# Mutating a minibinder against a DsbA family oxidoreductase

A protein surface that mixes aromatic and aliphatic side chains with charged groups and backbone amides poses a problem of compensation: a binder must displace water from it and repay that cost with well-fitting contacts. The site considered here, on a DsbA family oxidoreductase from Actinomycetes, was such a surface. The sequence used may represent only one domain of the protein.

Target sequence: MTPPQVSPGTVVAFTDVMCGWSTLAFHRFYQAREAAGLEDRLTLDPQLFLLEDVNRMALNTKIIEGEKPVVGALAEELGFKPWQRDPSEYPVTSLPANEAVHAAKEQSARAAEQLDMALRLGFWRDSRCISMRHEILDIATDCDRSM

The starting design was a helical minibinder of 80 residues: SDVEEAYKIVKKIYKEDPNDPLKLIEAIRKFLKEKGITDIDEVLEFLQKLYQRAFEEARKNPSLITLQNQLLAILAEIIQ

Predicted structure:
């Protein structure tokens, strides 16, 4: 498969919303971009990079929950929490959430950036099951209104 | 290529100390200076390519996913 072409000023980020390290990375990228005054020069383009495809197995809740305290300590303002809802509601896949981010690109690159972070915080901070379409739609609706 | 050379340097540093991204930042800054990559547009292009190289490696070796993410996180900091 041909690698994606990259426009000048676009940073292609091969990522999964349920990857804690990429969530920290995106947060810090946005902070640094703002601090440097580069919002008009740098755009983040998230490209799907599923953990379950890379690891060739289903999402591992023990690994993900184990990452939360480590990543959360590095950016406490993100508000990462242990999963707070019934274990049966734990997301089984990140594919629908990642697809929603890719769909937001139809509106704009900035819309995709904002939805991506909202879905990440929905899972990492708010214990939302981002495998479920209604949860994703609720988060997207809230994200649009906050704009 | 300069991107491949830089990636080998950062991968070695990461493997020696995976929890110290400051060493990665300093190594990349030193590399850019030594190669004369100082114009902001050239720096941005180089860093995008370096990140893409790290992604290609992480697809083959998942233990390097954290390095990929650390490089993304420090990309904008390097150009300040």
């Amino acid at each position: 498969m041909t690698p994606p072409q990259v426009s000048p000023g676009t940073v292609v980020a091969f990522t999964d919303v349920m990857c804690g390290w990429s969530t920290l990375a995106f947060h810090r990228f946005y902070q640094a971009r703002e601090a440097a005054g580069l919002e008009d020069r740098l755009t983040l383009d998230p490209q799907l990079f599923l953990l379950e495809d890379v690891n060739r197995m289903a999402l591992n809740t023990k690994i993900i929950e184990g990452e939360k305290p480590v990543v959360g300590a590095l950016a406490e303002e993100l508000g990462f929490k242990p999963w707070q809802r019934d274990p049966s509601e734990y997301p089984v896949t990140s594919l629908p959430a990642n697809e929603a981010v890719h769909a937001a690109k139809e509106q704009s690159a900035r819309a995709a950036e904002q939805l991506d972070m909202a879905l990440r915080l929905g899972f990492w901070r708010d214990s939302r099951c981002i495998s479920m379409r209604h949860e994703i739609l609720d988060i997207a609706t809230d994200c649009d209104r906050s704009m | 290529s300069d991107v491949e050379e830089a990636y080998k340097i950062v991968k070695k540093i990461y493997k020696e100390d995976p929890n110290d991204p400051l060493k990665l930042i300093e190594a990349i800054r030193k590399f850019l200076k030594e190669k004369g990559i100082t114009d902001i547009d050239e720096v941005l292009e180089f860093l995008q390519k370096l990140y893409q190289r790290a992604f290609e490696e992480a697809r083959k070796n998942p233990s390097l996913i954290t390095l990929q993410n650390q490089l993304l996180a420090i990309l904008a900091e390097i150009i300040q």

All structures and binding changes described here were predicted by computation, not observed in experiments. In each trial, mutations were made in the best design so far, called the reference, and were carried forward only if they improved on it.

## Trial 1: Q48T

Gln48, in binder helix 3, became threonine. The starting design had no reliable placement on the target, so the glutamine's partners were unknown. Computed binding went down. The mutant could not be placed either, leaving the decline unexplained.

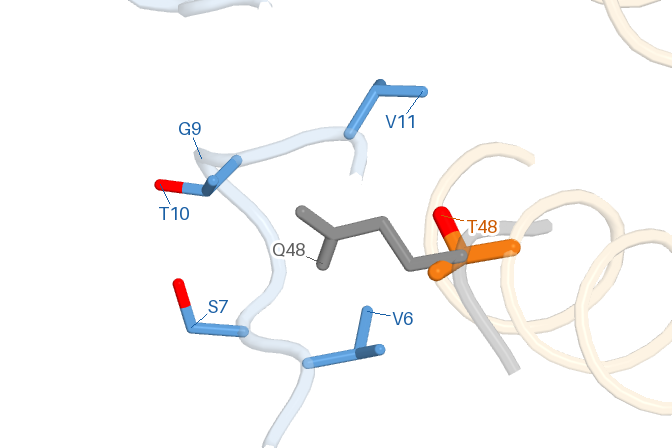
Q48T, with the old side chain in gray, the new one in orange, and target residues including Val6, Thr10 and Val11 in blue. The close-ups each come from a single predicted structure, whose polar contacts are dashed; the discussion ignores those that don't recur across predictions.

## Trial 2: F55W

Tryptophan replaced Phe55 in binder helix 3, whose contacts were likewise undefined. The mutant roughly matched the reference in silico and was not kept. Enlarging the ring left the binding arrangement uncertain.

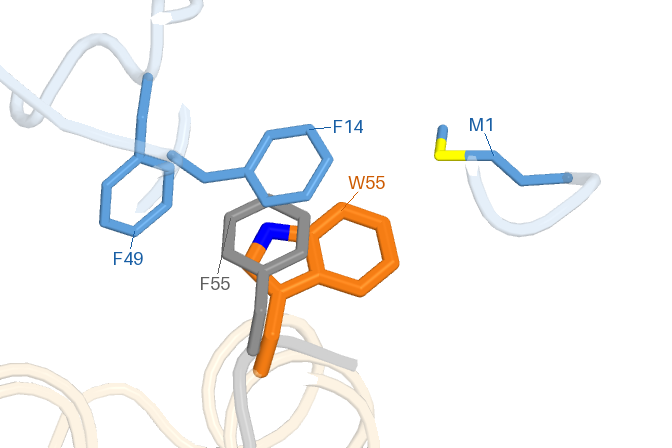
F55W beside target Met1, Phe14 and Phe49.

## Trial 3: L72F

Leu72, in binder helix 4 and also without assignable partners, became phenylalanine. Computed binding stayed about the same. With the complex still ill-defined, little could be inferred about how the ring fitted.

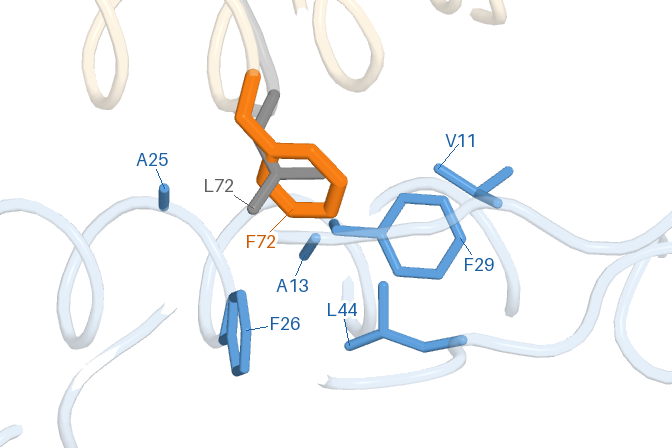
L72F among target Ala13, Ala25, Phe26 and Phe29.

## Trial 4: Q52Y + A73V

The binder's Gln52 in helix 3 became tyrosine, and Ala73 in helix 4 became valine. Neither original residue had established contacts. The pair outperformed the starting design in silico and became the reference.

A defined complex now emerged, with Tyr52 against target Pro3, Pro4 and Phe14, and Val73 against target Leu24 and Ala25. Aromatic faces pair well with proline rings, and valine offers more nonpolar surface than alanine. The added surface may have anchored the helices, although neither mutation was tested alone.

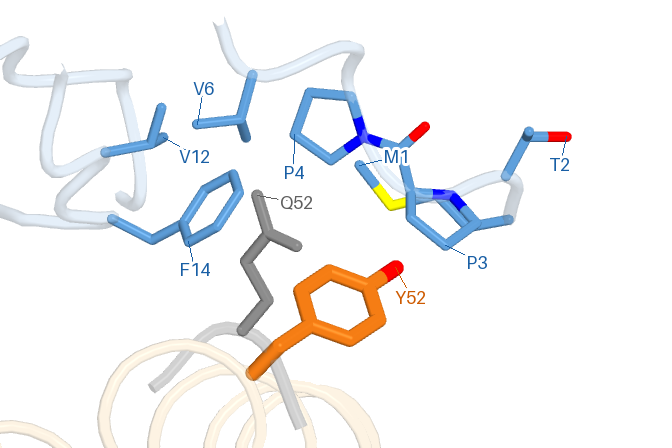
Q52Y with target Pro3, Pro4 and Phe14.

## Trial 5: F55K + L75A

Lysine replaced binder Phe55, which lay against target Met1, Phe14 and Phe49, and alanine replaced Leu75 in helix 4, which met target Phe29. Computed binding fell. The binder lost its defined placement, plausibly because a charge entered a hydrophobic cluster, the leucine's bulk was removed, or both.

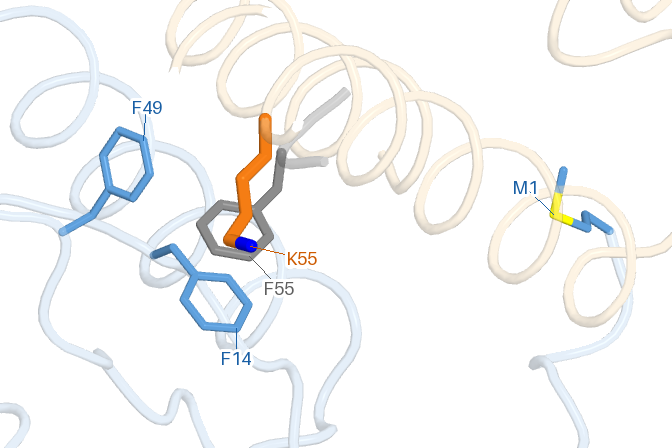
F55K near target Met1, Phe14 and Phe49.

## Trial 6: Q70M

Gln70 in binder helix 4, resting on target Trp21, became methionine. The design performed about as well as the reference in silico and was set aside. Methionine met the same indole, suggesting that either flexible side chain could supply this contact.

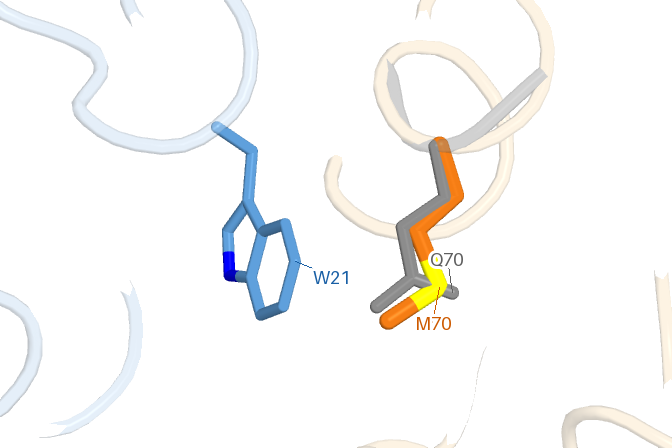
Q70M next to target Trp21.

## Trial 7: I40T + D41A

In binder helix 3, Ile40 became threonine and Asp41 became alanine. The isoleucine had no lasting target contact, whereas the aspartate formed a salt bridge with target Arg41. Computed binding hardly moved, and the reference stood.

Neither new residue engaged the target, and binder Leu75 lost contact with target Phe29. The salt bridge apparently contributed little, as is common when water competes for both charges.

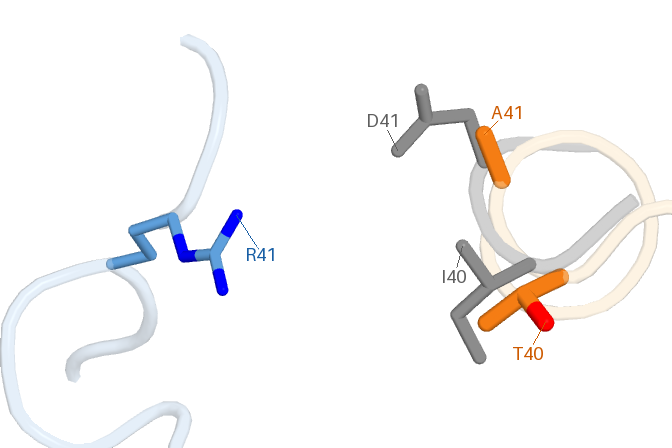
I40T + D41A with target Arg41.

## Trial 8: F55I + L72V

Binder Phe55, adjoining target Met1, Phe14 and Phe49, became isoleucine, while binder Leu72, seated against target Ala13, Ala25 and Phe26, became valine. The mutant underperformed severely in silico and had no dependable placement. Both replacements were smaller and β-branched, so either may have failed to fill its predecessor's space despite remaining hydrophobic.

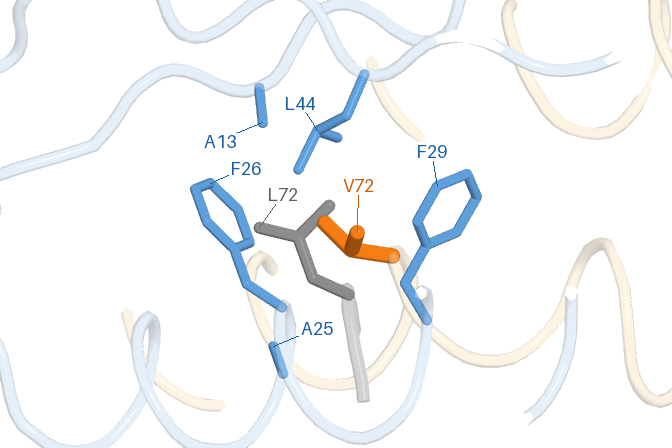
L72V amid target Ala13, Ala25 and Phe26.

## Trial 9: L72E + V73Y

In binder helix 4, glutamate replaced Leu72, which touched target Ala13, Ala25 and Phe26, and tyrosine replaced Val73, which touched target Leu24 and Ala25. Computed binding dropped sharply, and the complex was no longer well defined. Burying a carboxylate among nonpolar groups was one likely cost, and crowding the target helix with a large ring was another.

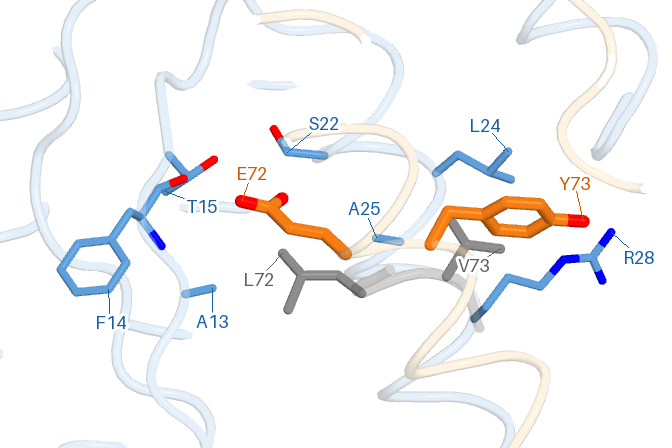
L72E + V73Y with target Ala13, Leu24, Ala25 and Arg28.

## Trial 10: N69A

Asn69 in binder helix 4, lying against target Trp21 and Ser22, became alanine. Computed binding went up by a large margin, and this design became the reference.

Alanine retained both partners. Elsewhere, binder Pro62 reached target Asn55, and the salt bridge from binder Asp41 to target Arg41 disappeared. A methyl group probably let the helix settle against the target without the cost of stripping water from an amide.

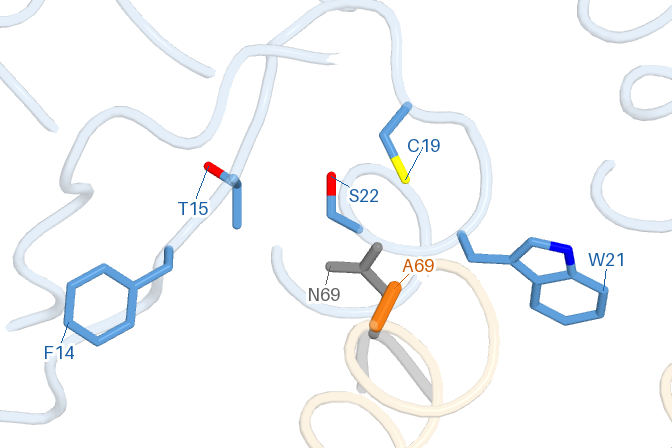
N69A beside target Cys19, Trp21 and Ser22.

## Trial 11: K49Y + F55M

In binder helix 3, Lys49, which had no persistent target partner, became tyrosine, and Phe55, touching target Phe14 and Phe49, became methionine. This combination underperformed in silico.

Tyr49 found no partner, and Met55 retained both target rings. Binder Ala58 and Gln68 lost target Phe49 while binder Ile65 gained it, and binder Pro62 left target Val54. Methionine may have supported the cluster less well than a rigid ring, though its effect was not isolated.

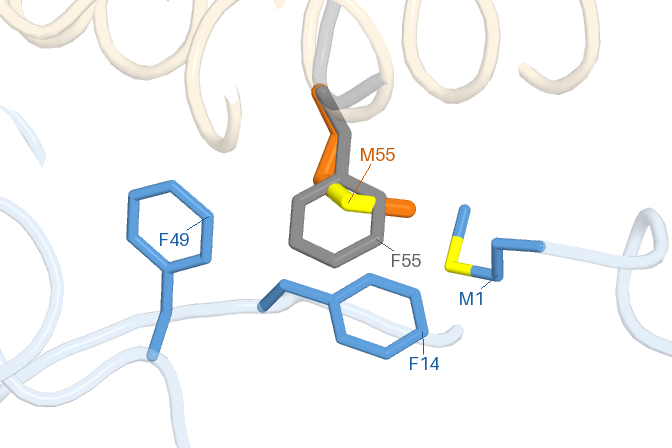
F55M with target Met1, Phe14 and Phe49.

## Trial 12: P21L + I28V

In binder helix 2, leucine replaced Pro21, which rested against target Trp21 and Leu74, and valine replaced Ile28, which made no consistent target contact. The pair outperformed the reference in silico and was carried forward.

Leu21 only grazed the same target residues, and Val28 stayed out of contact. Binder Leu72 exchanged target Ala13 for Phe26, and binder Asn19 loosened from target Val70. These contacts did not clearly explain the gain, which may have reflected a shift within the binder's helical bundle.

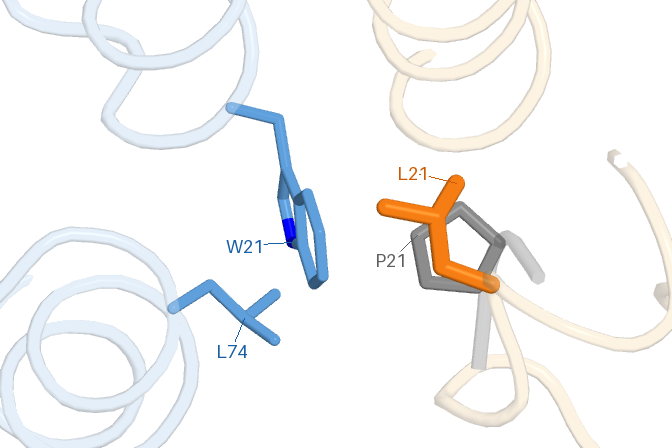
Binder P21L near target Trp21 and Leu74.

## Trial 13: Q48N

Binder Gln48, now lying against target Val11, was shortened to asparagine. Computed binding declined. Asn48 made only glancing contact with target Val6, Thr10 and Val11. Because the amide was preserved, lost reach was the likely cause, consistent with the earlier result for the short threonine.

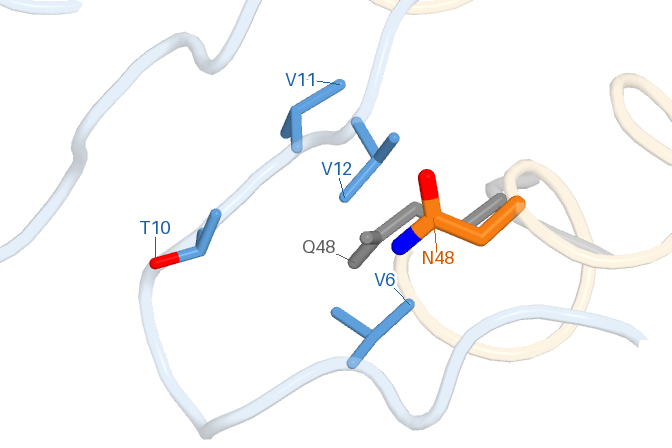
Q48N alongside target Val6, Thr10, Val11 and Val12.

## Trial 14: E77D

Glu77 in binder helix 4, salt-bridged to target Arg28, became aspartate. There was no appreciable change in computed binding, so glutamate stayed. The shorter acid lost the bridge, while binder Leu72 regained target Ala13. This ion pair also appeared dispensable.

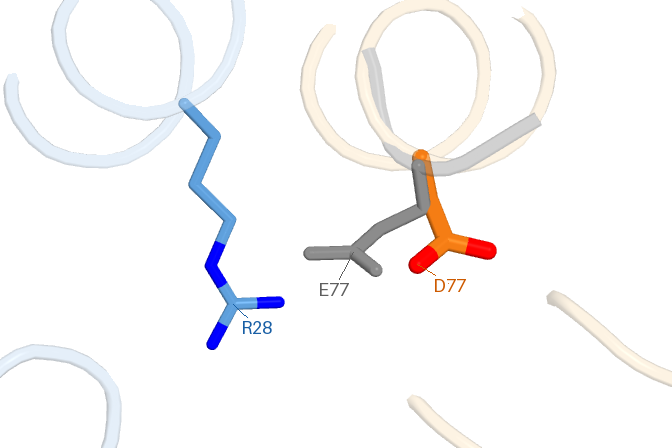
E77D with target Arg28.

## Trial 15: L21S + A58M

Serine replaced binder Leu21, which brushed target Trp21 and Leu74, and methionine replaced Ala58 in helix 3, which abutted target Phe49. In silico, the mutant underperformed by a wide margin.

Ser21 had no stable target contact, whereas Met58 still met target Phe49. Despite gains elsewhere, binder Ile65, Gln68 and Ala69 lost target Val54, Phe49 and Ser22, respectively. Methionine may have wedged this end of the interface apart, although losing the leucine could also have mattered.

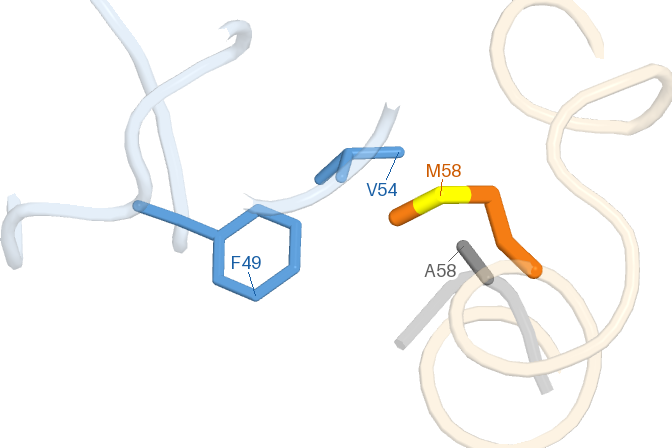
A58M beside target Phe49 and Val54.

## Trial 16: Q68Y

Gln68 in binder helix 4, which hydrogen-bonded to the backbone of target Phe14 and touched target Phe49, became tyrosine. Computed binding went down steeply.

Tyrosine kept both interactions and added packing against target Phe14. However, binder Tyr51 lost its own hydrogen bond to that backbone, and binder Ala58 parted from target Phe49. The ring probably displaced its neighbours, a cost that a new bond from binder Gln48 to the target Thr10 backbone did not repay.

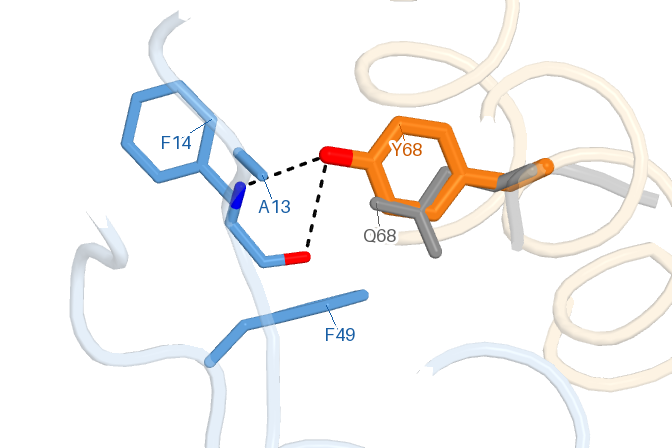
Q68Y among target Ala13, Phe14 and Phe49.

## Trial 17: L44I + Q68Y

Leu44 in binder helix 3, in marginal contact with target Leu42, became isoleucine, and Gln68, engaging target Phe14 and Phe49, again became tyrosine. The design greatly underperformed the reference in silico.

Ile44 met target Leu42 more fully, and Tyr68 made the same contacts as before. Binder Ala58, Ala69 and Leu72 lost target Phe49, Ser22 and Phe26, respectively. The isoleucine evidently could not offset the tyrosine's presumed crowding.

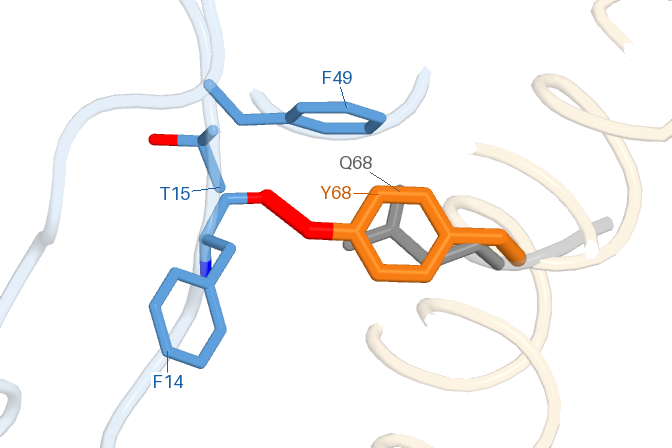
Q68Y with target Phe14, Thr15 and Phe49.

## Trial 18: N19F + L75Q

Phenylalanine replaced the binder loop residue Asn19, which skimmed target Trp21 and Val70, and glutamine replaced binder Leu75, which leaned on target Phe29. A large fall in computed binding followed.

Phe19 settled against target Trp21 and Val70, but Gln75 left target Phe29 and only brushed Val11. Binder Ala69 also lost target Ser22. Placing an amide in nonpolar surroundings was a plausible cause, though the new ring could also have disturbed the fit.

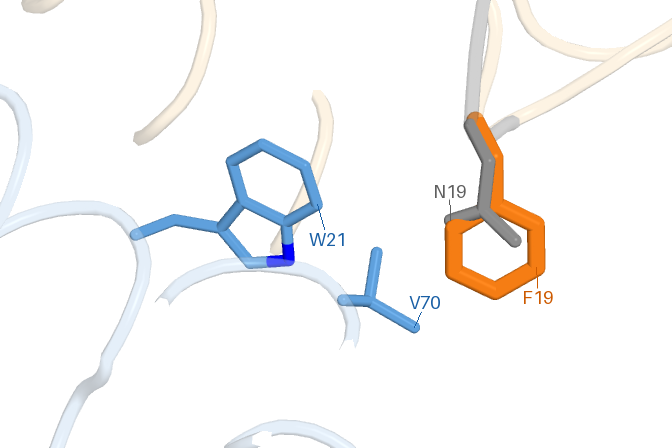
N19F next to target Trp21 and Val70.

## Trial 19: Y51G

Tyr51 in binder helix 3, which lay on target Ala13 and hydrogen-bonded to the target Phe14 backbone, became glycine. Computed binding went down.

Both interactions vanished. Binder Leu72 shifted from target Phe26 to Ala13, and binder Gln48 bonded to the target Val12 backbone. The missing side chain probably explained the decline, perhaps compounded by glycine's low helix propensity.

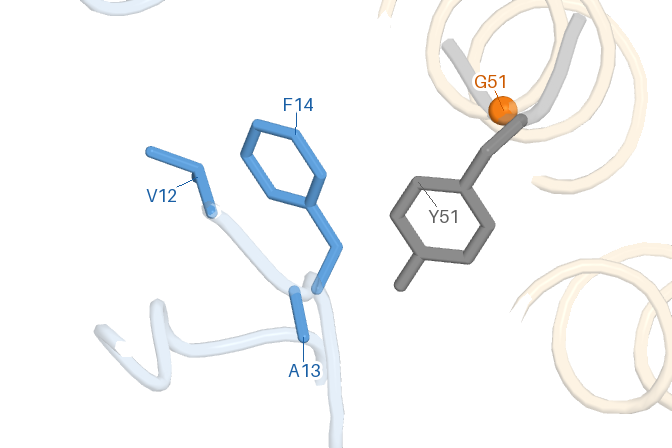
Y51G beside target Val12, Ala13 and Phe14.

## The final design and the target's preferences

The best design came from trial 12 and carried P21L + I28V + Q52Y + N69A + A73V. It far outperformed the starting design in silico, and its interface was predicted with confidence.

Final sequence: SDVEEAYKIVKKIYKEDPNDLLKLIEAVRKFLKEKGITDIDEVLEFLQKLYYRAFEEARKNPSLITLQAQLLVILAEIIQ

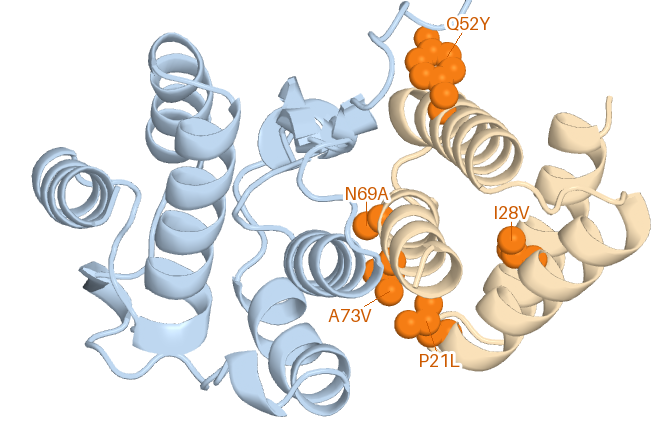
The final complex, with the target in pale blue, the binder in pale orange, and side chains that differ from the start as orange spheres.

The predictions favored a largely hydrophobic interface carried by binder helices 3 and 4. On helix 3, aromatic residues served well: Tyr51 on target Ala13, Tyr52 against target Pro3, Pro4 and Phe14, and Phe55 against target Phe14 and Phe49. On helix 4, aliphatic Leu72, Val73 and Leu75 covered target Leu24, Ala25, Phe26 and Phe29. Polar groups were favored in specific places, with binder Tyr51 and Gln68 bonding to the target Phe14 backbone and binder Gln48 long enough to reach target Val11.

Restraint in size also mattered. The clearest single-mutation evidence favored alanine over asparagine at binder position 69, facing target Trp21 and Ser22, and glutamine over tyrosine at 68. Shortening binder residues 48 or 51 was disfavored. Paired mutations argued, less conclusively, against nonaromatic residues at binder position 55, bulk at 58 or 73, and smaller or polar residues at 72 and 75. Salt bridges to target Arg28 and Arg41 could be lost at little computed cost, so the predictions favored close nonpolar fit and backbone hydrogen bonding over charge pairing.